# Side-chain swaps in a minibinder against a Mur ligase domain

Target, a Mur ligase C-terminal domain-containing protein from Brevundimonas sp.: MFNLPALTRPATGRIIAMVSIPGDRREAEIRAMGEIAAEYFDHIVFRETPDNRGRPVGEVNRLLREGALGVGCDPARLDAFLQEEDAVDACLRAGRPGDLVVLTPTRVDEVWARIQAFRPSEAVDRPPEALLEPAHG

Starting binder, 71 residues: QFGLIKPREGNFIFLPVDEKGKFSFKVADIDLDLSKYKSEKEYLRELGKIAKKILKKFKKEYKKLLKKKKQ

Backbone model:
């Protein structure tokens, strides 16, 4: 590790947010949600809801991502998961000292249990990623 | 009060990450009633503003904490 090339800039002070929207919203509204997420959050984890309300699986995430990219968001700032628990785990694992993680639970009991059980981890066998300022858009 | 009580569906949870990587640093007691907003977009904007405010407060307290430990 050391591994200190990963400190190209301090990672402290990021807002990491899990973002979703019901699948029955208009495409323009879904894209706009992605745009706003990119405006306010430094790292964004899109997720779908368990009930997509007739929207094809993955389409909400695609539209959210299109919205963010449409306003110039660096793709490196974006993640997407179909399952809420995977998105929650990604947010919790991405958090570093000084960051703020923002979650919106749909399956409240399950998400809350994951938060309470989360162990900041020497058990995560991954070196710190270089959190480079986006060099290209 | 966030992080201390189980949220309702649709509410946001704000989890400051402390120096050990844990979610134990208390920042603010925020009650968001998001049913008052006309759209998901307006709601997320307000959430973003609140998150930035929480982060600013957290940075201030975290900086004080690190300073204390060095002494």
């Amino acid at each position: 590790m050391f591994n200190l090339p990963a400190l190209t800039r301090p990672a402290t002070g990021r807002i990491i947010a899990m973002v979703s929207i019901p699948g029955d919203r208009r495409e323009a509204e879904i894209r706009a949600m992605g745009e706003i997420a990119a405006e306010y959050f430094d790292h964004i984890v899109f997720r779908e809801t368990p009930d997509n309300r007739g929207r094809p699986v993955g389409e909400v995430n695609r539209l959210l991502r299109e919205g963010a990219l449409g306003v110039g968001c660096d793709p490196a700032r974006l993640d997407a998961f179909l399952q809420e628990e995977d998105a929650v785990d990604a947010c919790l694992r991405a958090g570093r000292p000084g960051d703020l993680v923002v979650l919106t639970p749909t399956r409240v009991d399950e998400v809350w249990a994951r938060i309470q059980a989360f162990r900041p981890s020497e058990a995560v066998d991954r070196p710190p990623e270089a959190l480079l300022e986006p060099a290209h858009g | 009060q966030f992080g201390l009580i189980k949220p309702r569906e649709g509410n946001f949870i704000f989890l400051p990450v402390d120096e050990k990587g844990k979610f134990s640093f208390k920042v603010a007691d925020i009650d968001l009633d998001l049913s008052k907003y006309k759209s998901e977009k307006e709601y997320l904007r307000e959430l973003g503003k609140i998150a930035k405010k929480i982060l600013k407060k957290f940075k201030k307290e975290y900086k004080k904490l690190l300073k204390k430990k060095k002494q």

The site had two main parts. The binder's strand paired with the target's backbone from Gly98 to Leu103, while its helix lay across target residues including Ile15, Met33, Ile36, Tyr40 and Phe41. All structures and binding outcomes here came from computation, not measurement. Swapped residues always belong to the binder.

## 1. Arg8 to Met, Ala51 to Lys

This mutant was predicted to be very harmful, with no reliable pose. Arg8 had only grazed the target's Val108, whereas helix residue Ala51 sat against its Ile15. A long, charged lysine probably suited that greasy spot poorly, though neither swap was tested alone.

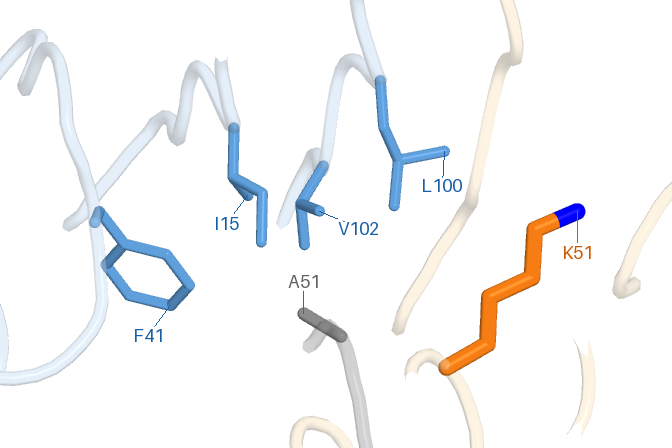
Ala51 to Lys near target Ile15, Phe41, Leu100 and Val102, with the old side chain gray, the new one orange and the target blue. Each close-up shows one of several predicted models, with close polar atoms joined by dashes; the description keeps to bonds found in a majority of the models.

## 2. Glu9 to Gly, Tyr43 to Trp, Ile54 to Leu

These swaps were predicted to be helpful and became the running best. The loop lost a faint touch on the target's Thr106 and Val108. In the helix, Trp43 just reached target Thr104, and Leu54 touched target Leu100 less than isoleucine had. The contacts did not explain the gain.

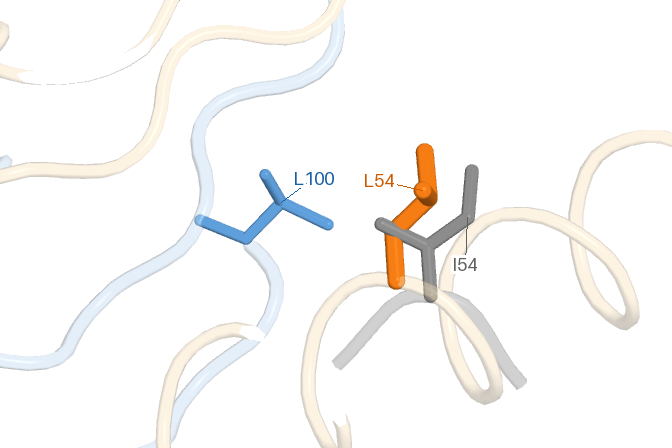
Ile54 to Leu beside target Leu100.

## 3. Ile5 to Leu, Gly10 to Lys, Lys59 to Gln

The prediction was again helpful, and all three swaps were carried forward. Neither new loop residue held a steady contact. Helix residue Lys59 had rested on the target's Gly13, while glutamine hydrogen-bonded to the target's Gly98 backbone. That bond was a plausible, unisolated contributor.

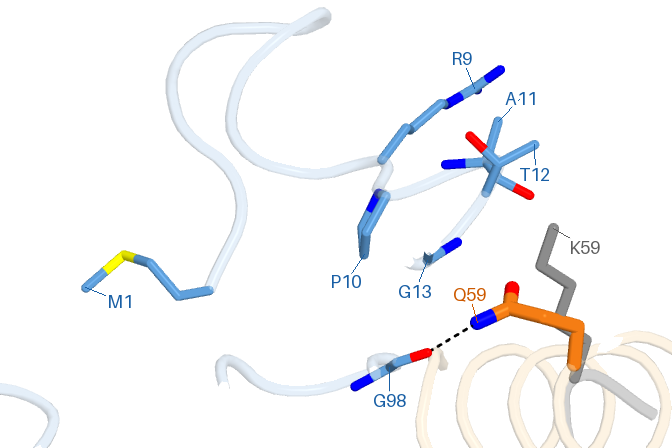
Lys59 to Gln near target Thr12, Gly13 and Gly98.

## 4. Val17 to Asn, Leu44 to Thr, Lys49 to Glu

The combination was predicted to be severely harmful, leaving no dependable pose. Strand residue Val17 had nestled against the target's Gly95 to Pro97, Leu44 against its Met33, Ile36, Ala37 and Phe41, and Lys49 against its Tyr40. Making two hydrophobic contacts polar may have cost too much.

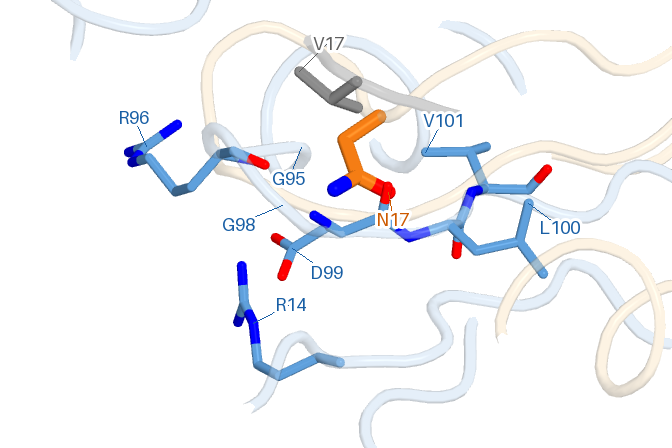
Val17 to Asn, laid onto the earlier pose, near target Gly95, Arg96, Gly98 and Asp99.

## 5. Leu44 to Val, Lys52 to Met

This pair came out as strongly harmful in the prediction. The shorter Val44 kept the target's Met33 and Ile36 but lost Ala37 and Phe41, although binder Leu47 picked up Phe41. Met52 kept target Ile15 and traded Tyr40 for Leu7. Either swap could have loosened the helix.

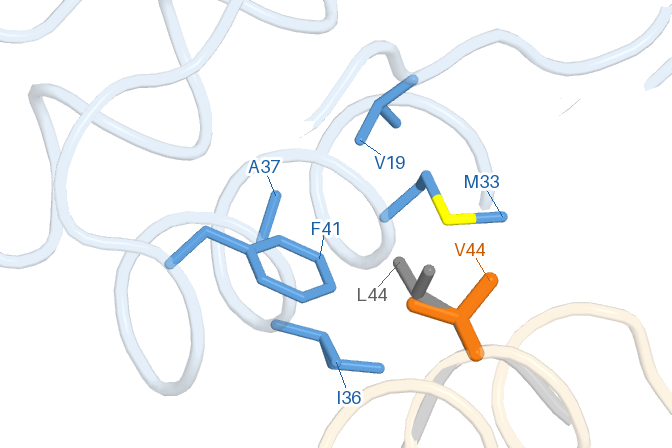
Leu44 to Val among target Val19, Met33, Ile36, Ala37 and Phe41.

## 6. Leu4 to Tyr, Arg45 to Met, Leu55 to Tyr

Predicted to be harmless but no better, this mutant was not kept. Tyr4 lost leucine's contact with the target's Trp112 and Ile115, while Met45 covered its Ile36 and Tyr40 as arginine had. Tyr55 retained its neighbours, added target Arg14 and hydrogen-bonded to the Gly13 backbone. However, binder Ala51 and Lys52 left target Ile15, so gains and losses may have cancelled.

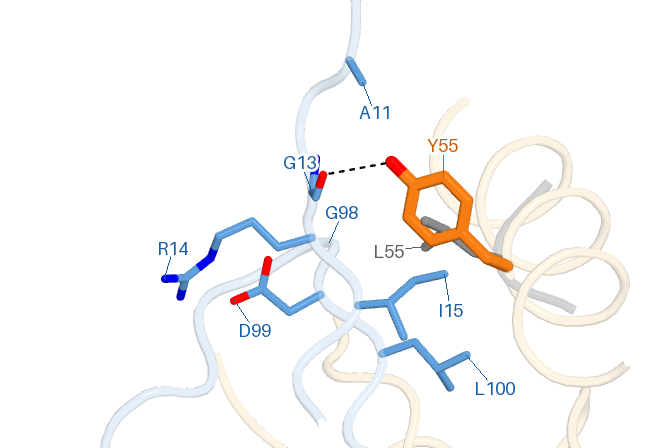
Leu55 to Tyr near target Gly13, Arg14, Ile15 and Leu100.

## 7. Leu15 to Tyr, Val17 to Tyr

These strand swaps were predicted to be harmful. Leu15 had made a backbone hydrogen bond with the target's Val101, and Val17 had done so with Gly98 and Asp99. Those bonds disappeared: Tyr15 leaned on target Leu100, and Tyr17 held nothing steadily. The rings were probably too bulky to preserve the pairing.

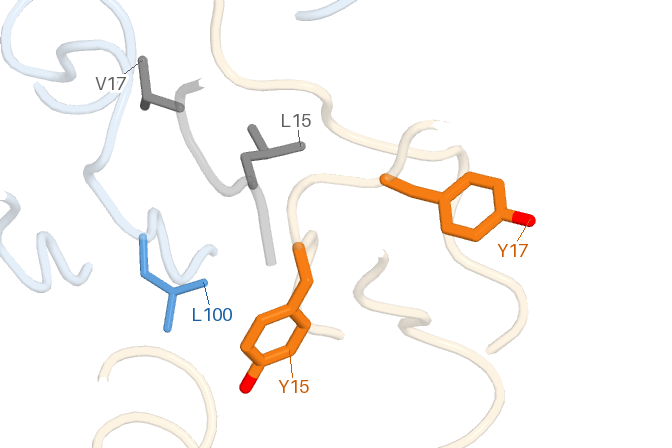
Val17 to Tyr and Leu15 to Tyr near target Leu100, with the old binder laid onto the new pose.

## 8. Pro7 to Ser, Phe12 to Trp, Ile13 to Trp

The mutant was predicted to be harmless, and the running best stood. Position 7 stayed clear of the target, and Trp12 only brushed the Thr104 that phenylalanine had rested on. Trp13 kept the backbone bond to target Leu103 and spread onto Val108, Val111 and Trp112. This end of the strand apparently had room for bulk, without a net reward.

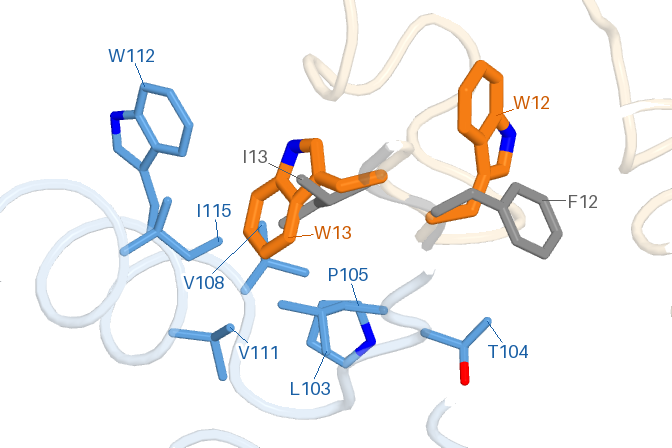
Ile13 to Trp and Phe12 to Trp near target Leu103, Pro105, Val108, Val111 and Trp112.

## 9. Gly48 to Ile, Ala51 to Trp

Together these were predicted to be very harmful, and no trustworthy pose emerged. Gly48 had skimmed the target's Tyr40 and Phe41, one helical turn from Ala51. Small residues let a helix sit close, so enlarging both likely pushed it away.

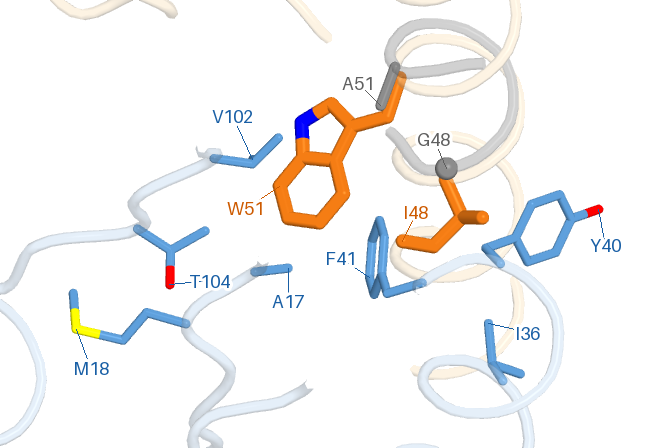
Ala51 to Trp and Gly48 to Ile, laid onto the earlier pose, near target Tyr40, Phe41 and Val102.

## 10. Phe12 to Asn, Lys49 to Val, Ala51 to Trp

The predicted effect was highly harmful, again without a settled pose. The original residues had touched the target's Thr104, Tyr40 and Ile15, respectively. With Gly48 intact this time, suspicion of Trp51 grew, though its companions could have contributed.

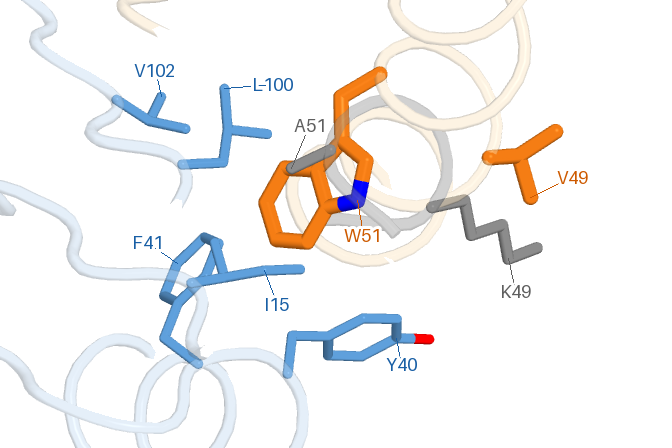
Ala51 to Trp and Lys49 to Val near target Ile15, Tyr40 and Phe41.

## 11. Glu19 to Arg, Ala51 to Asn

This pair was also predicted to be very harmful and yielded no reliable pose. Loop residue Glu19 had scarcely reached the target's Pro97. Since lysine, tryptophan and asparagine all exceed alanine in size, crowding near target Ile15 was the simplest shared inference.

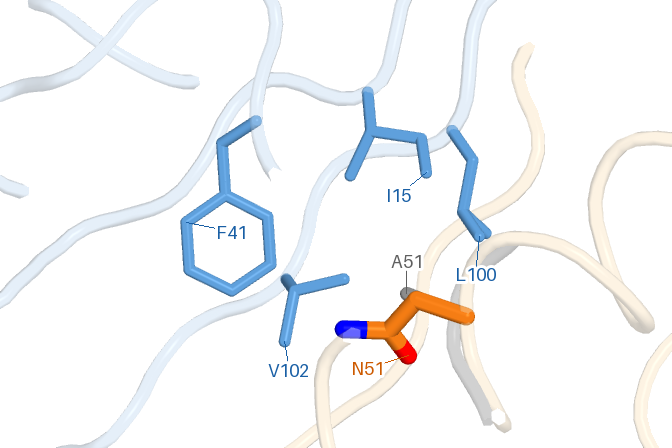
Ala51 to Asn near target Ile15, Phe41, Leu100 and Val102.

## 12. Leu15 to Phe, Val17 to Pro, Lys49 to His

The swaps were predicted to be harmful, and the pose moved. Phe15 and Pro17 lost their backbone bonds, settling against the target's Asp99 and Leu100, and its Phe118, respectively. Binder Phe12 replaced Ile13 in pairing with target Leu103, while His49 barely reached target Tyr40. Proline lacks a backbone NH, which may have helped the strand slip.

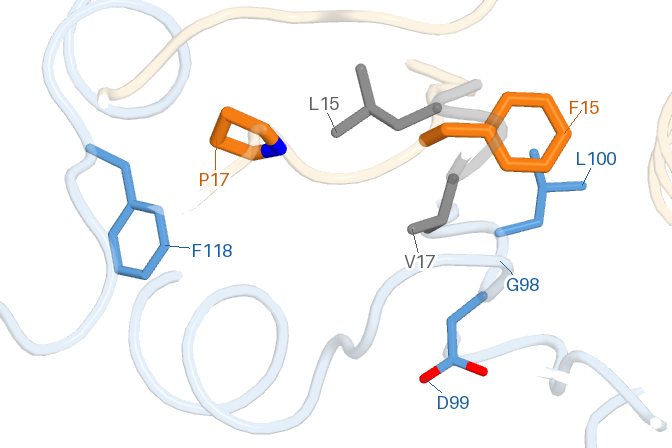
Val17 to Pro and Leu15 to Phe near target Gly98, Asp99, Leu100 and Phe118, with the old binder laid onto the new pose.

## 13. Phe2 to Leu, Phe58 to His

Predicted to be helpful, this mutant became the running best. Leu2 met the target's Ser121, where phenylalanine had held no steady contact. Helix residue His58 stayed on target Gly98, added Leu131 and hydrogen-bonded to the Asp99 backbone. Histidine offers both a flat ring and polar nitrogens, which may explain the gain, though Leu2 could share the credit.

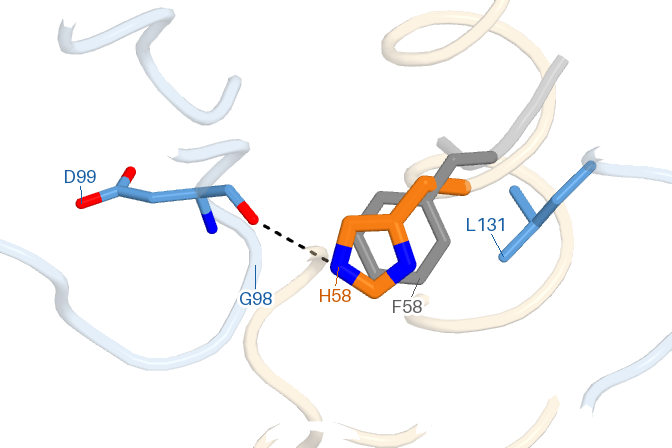
Phe58 to His near target Gly98, Asp99 and Leu131.

## 14. Pro16 to Ser, Val17 to Ile, Lys20 to Asn

This set was predicted to be harmless, without displacing the running best. Ile17, branched and hydrophobic like valine, preserved the backbone bonds and the fit against the target's Gly95 to Pro97. Ser16 gave up most of proline's contact with target Leu100 and Leu131, and position 20 remained unengaged.

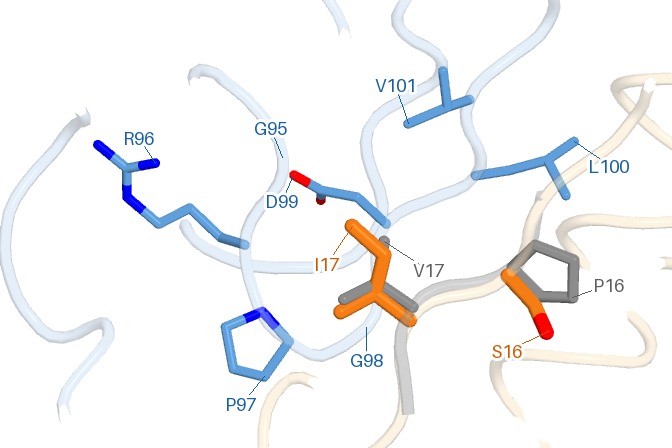
Val17 to Ile and Pro16 to Ser near target Gly95, Arg96, Pro97 and Leu100.

## 15. Leu2 to Asn, Asn11 to Phe, Lys52 to Val

The prediction here was severely harmful. Asn2 left the target's Ser121, Phe11 settled on its Thr104, and Val52 barely reached the Ile15 and Tyr40 that lysine's long chain had spanned. The pose shifted, with binder Phe12 again taking over Ile13's bond to target Leu103. As in mutant 5, weaker contact with Tyr40 may have mattered.

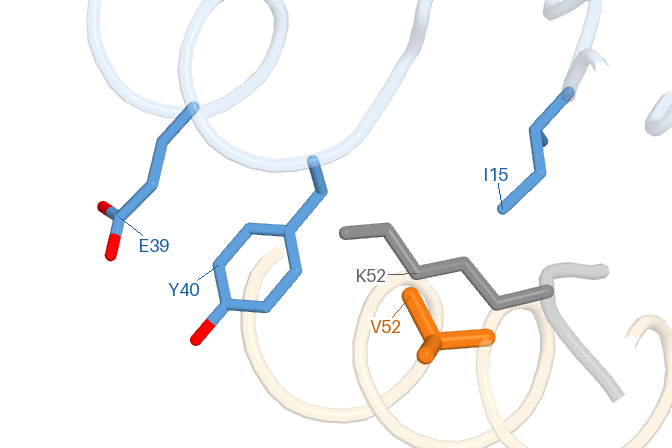
Lys52 to Val near target Ile15, Glu39 and Tyr40.

## 16. Gly3 to Asp, Val17 to Thr, Lys41 to Glu

These swaps were predicted to be harmful. Asp3 lost a faint touch on the target's Glu122, and Glu41 added target Ala32 alongside Ile36. Thr17 kept the strand pairing but exchanged valine's nonpolar contacts for hydrogen bonds to the target's Arg96, Gly98 and Asp99 backbone. Those bonds may not have repaid the cost of stripping water from a hydroxyl.

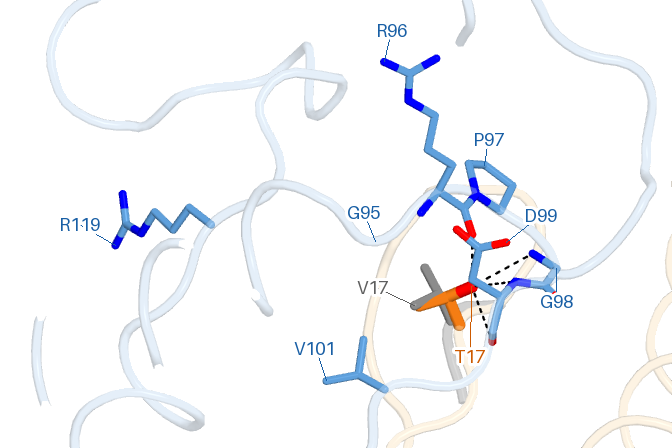
Val17 to Thr near target Arg96, Gly98 and Asp99.

## The best design

Mutant 13 was best overall, combining the swaps from mutants 2, 3 and 13. It was predicted to be far better than the start, with a confidently modelled interface.

Final sequence: QLGLLKPRGKNFIFLPVDEKGKFSFKVADIDLDLSKYKSEKEWLRELGKIAKKLLKKHQKEYKKLLKKKKQ

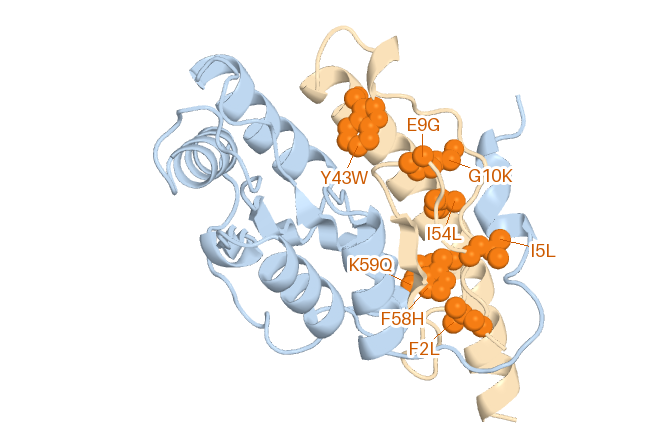
The final complex, with the target pale blue, the binder pale orange and side chains differing from the start as orange spheres.

## What this target wants

Because swaps came in groups, these preferences are inferences. The predictions favored a binder strand paired through Ile13, Leu15 and Val17 with the target's Leu103, Val101, Asp99 and Gly98. Position 13 tolerated tryptophan, but 15 fared best as leucine and 17 as valine or isoleucine.

On the binder's helix, they favored Leu44 filling the hydrophobic patch around target Met33 and Phe41, small residues at 48 and 51, and Lys52 spanning target Ile15 and Tyr40. Farther along, they favored His58 and Gln59, polar side chains able to hydrogen-bond to the target's Asp99 and Gly98 backbone.

They argued against enlarging binder Ala51 or Gly48, shortening Leu44, replacing Lys52, putting aromatic rings at 15 or 17, and placing proline or polar residues at 17.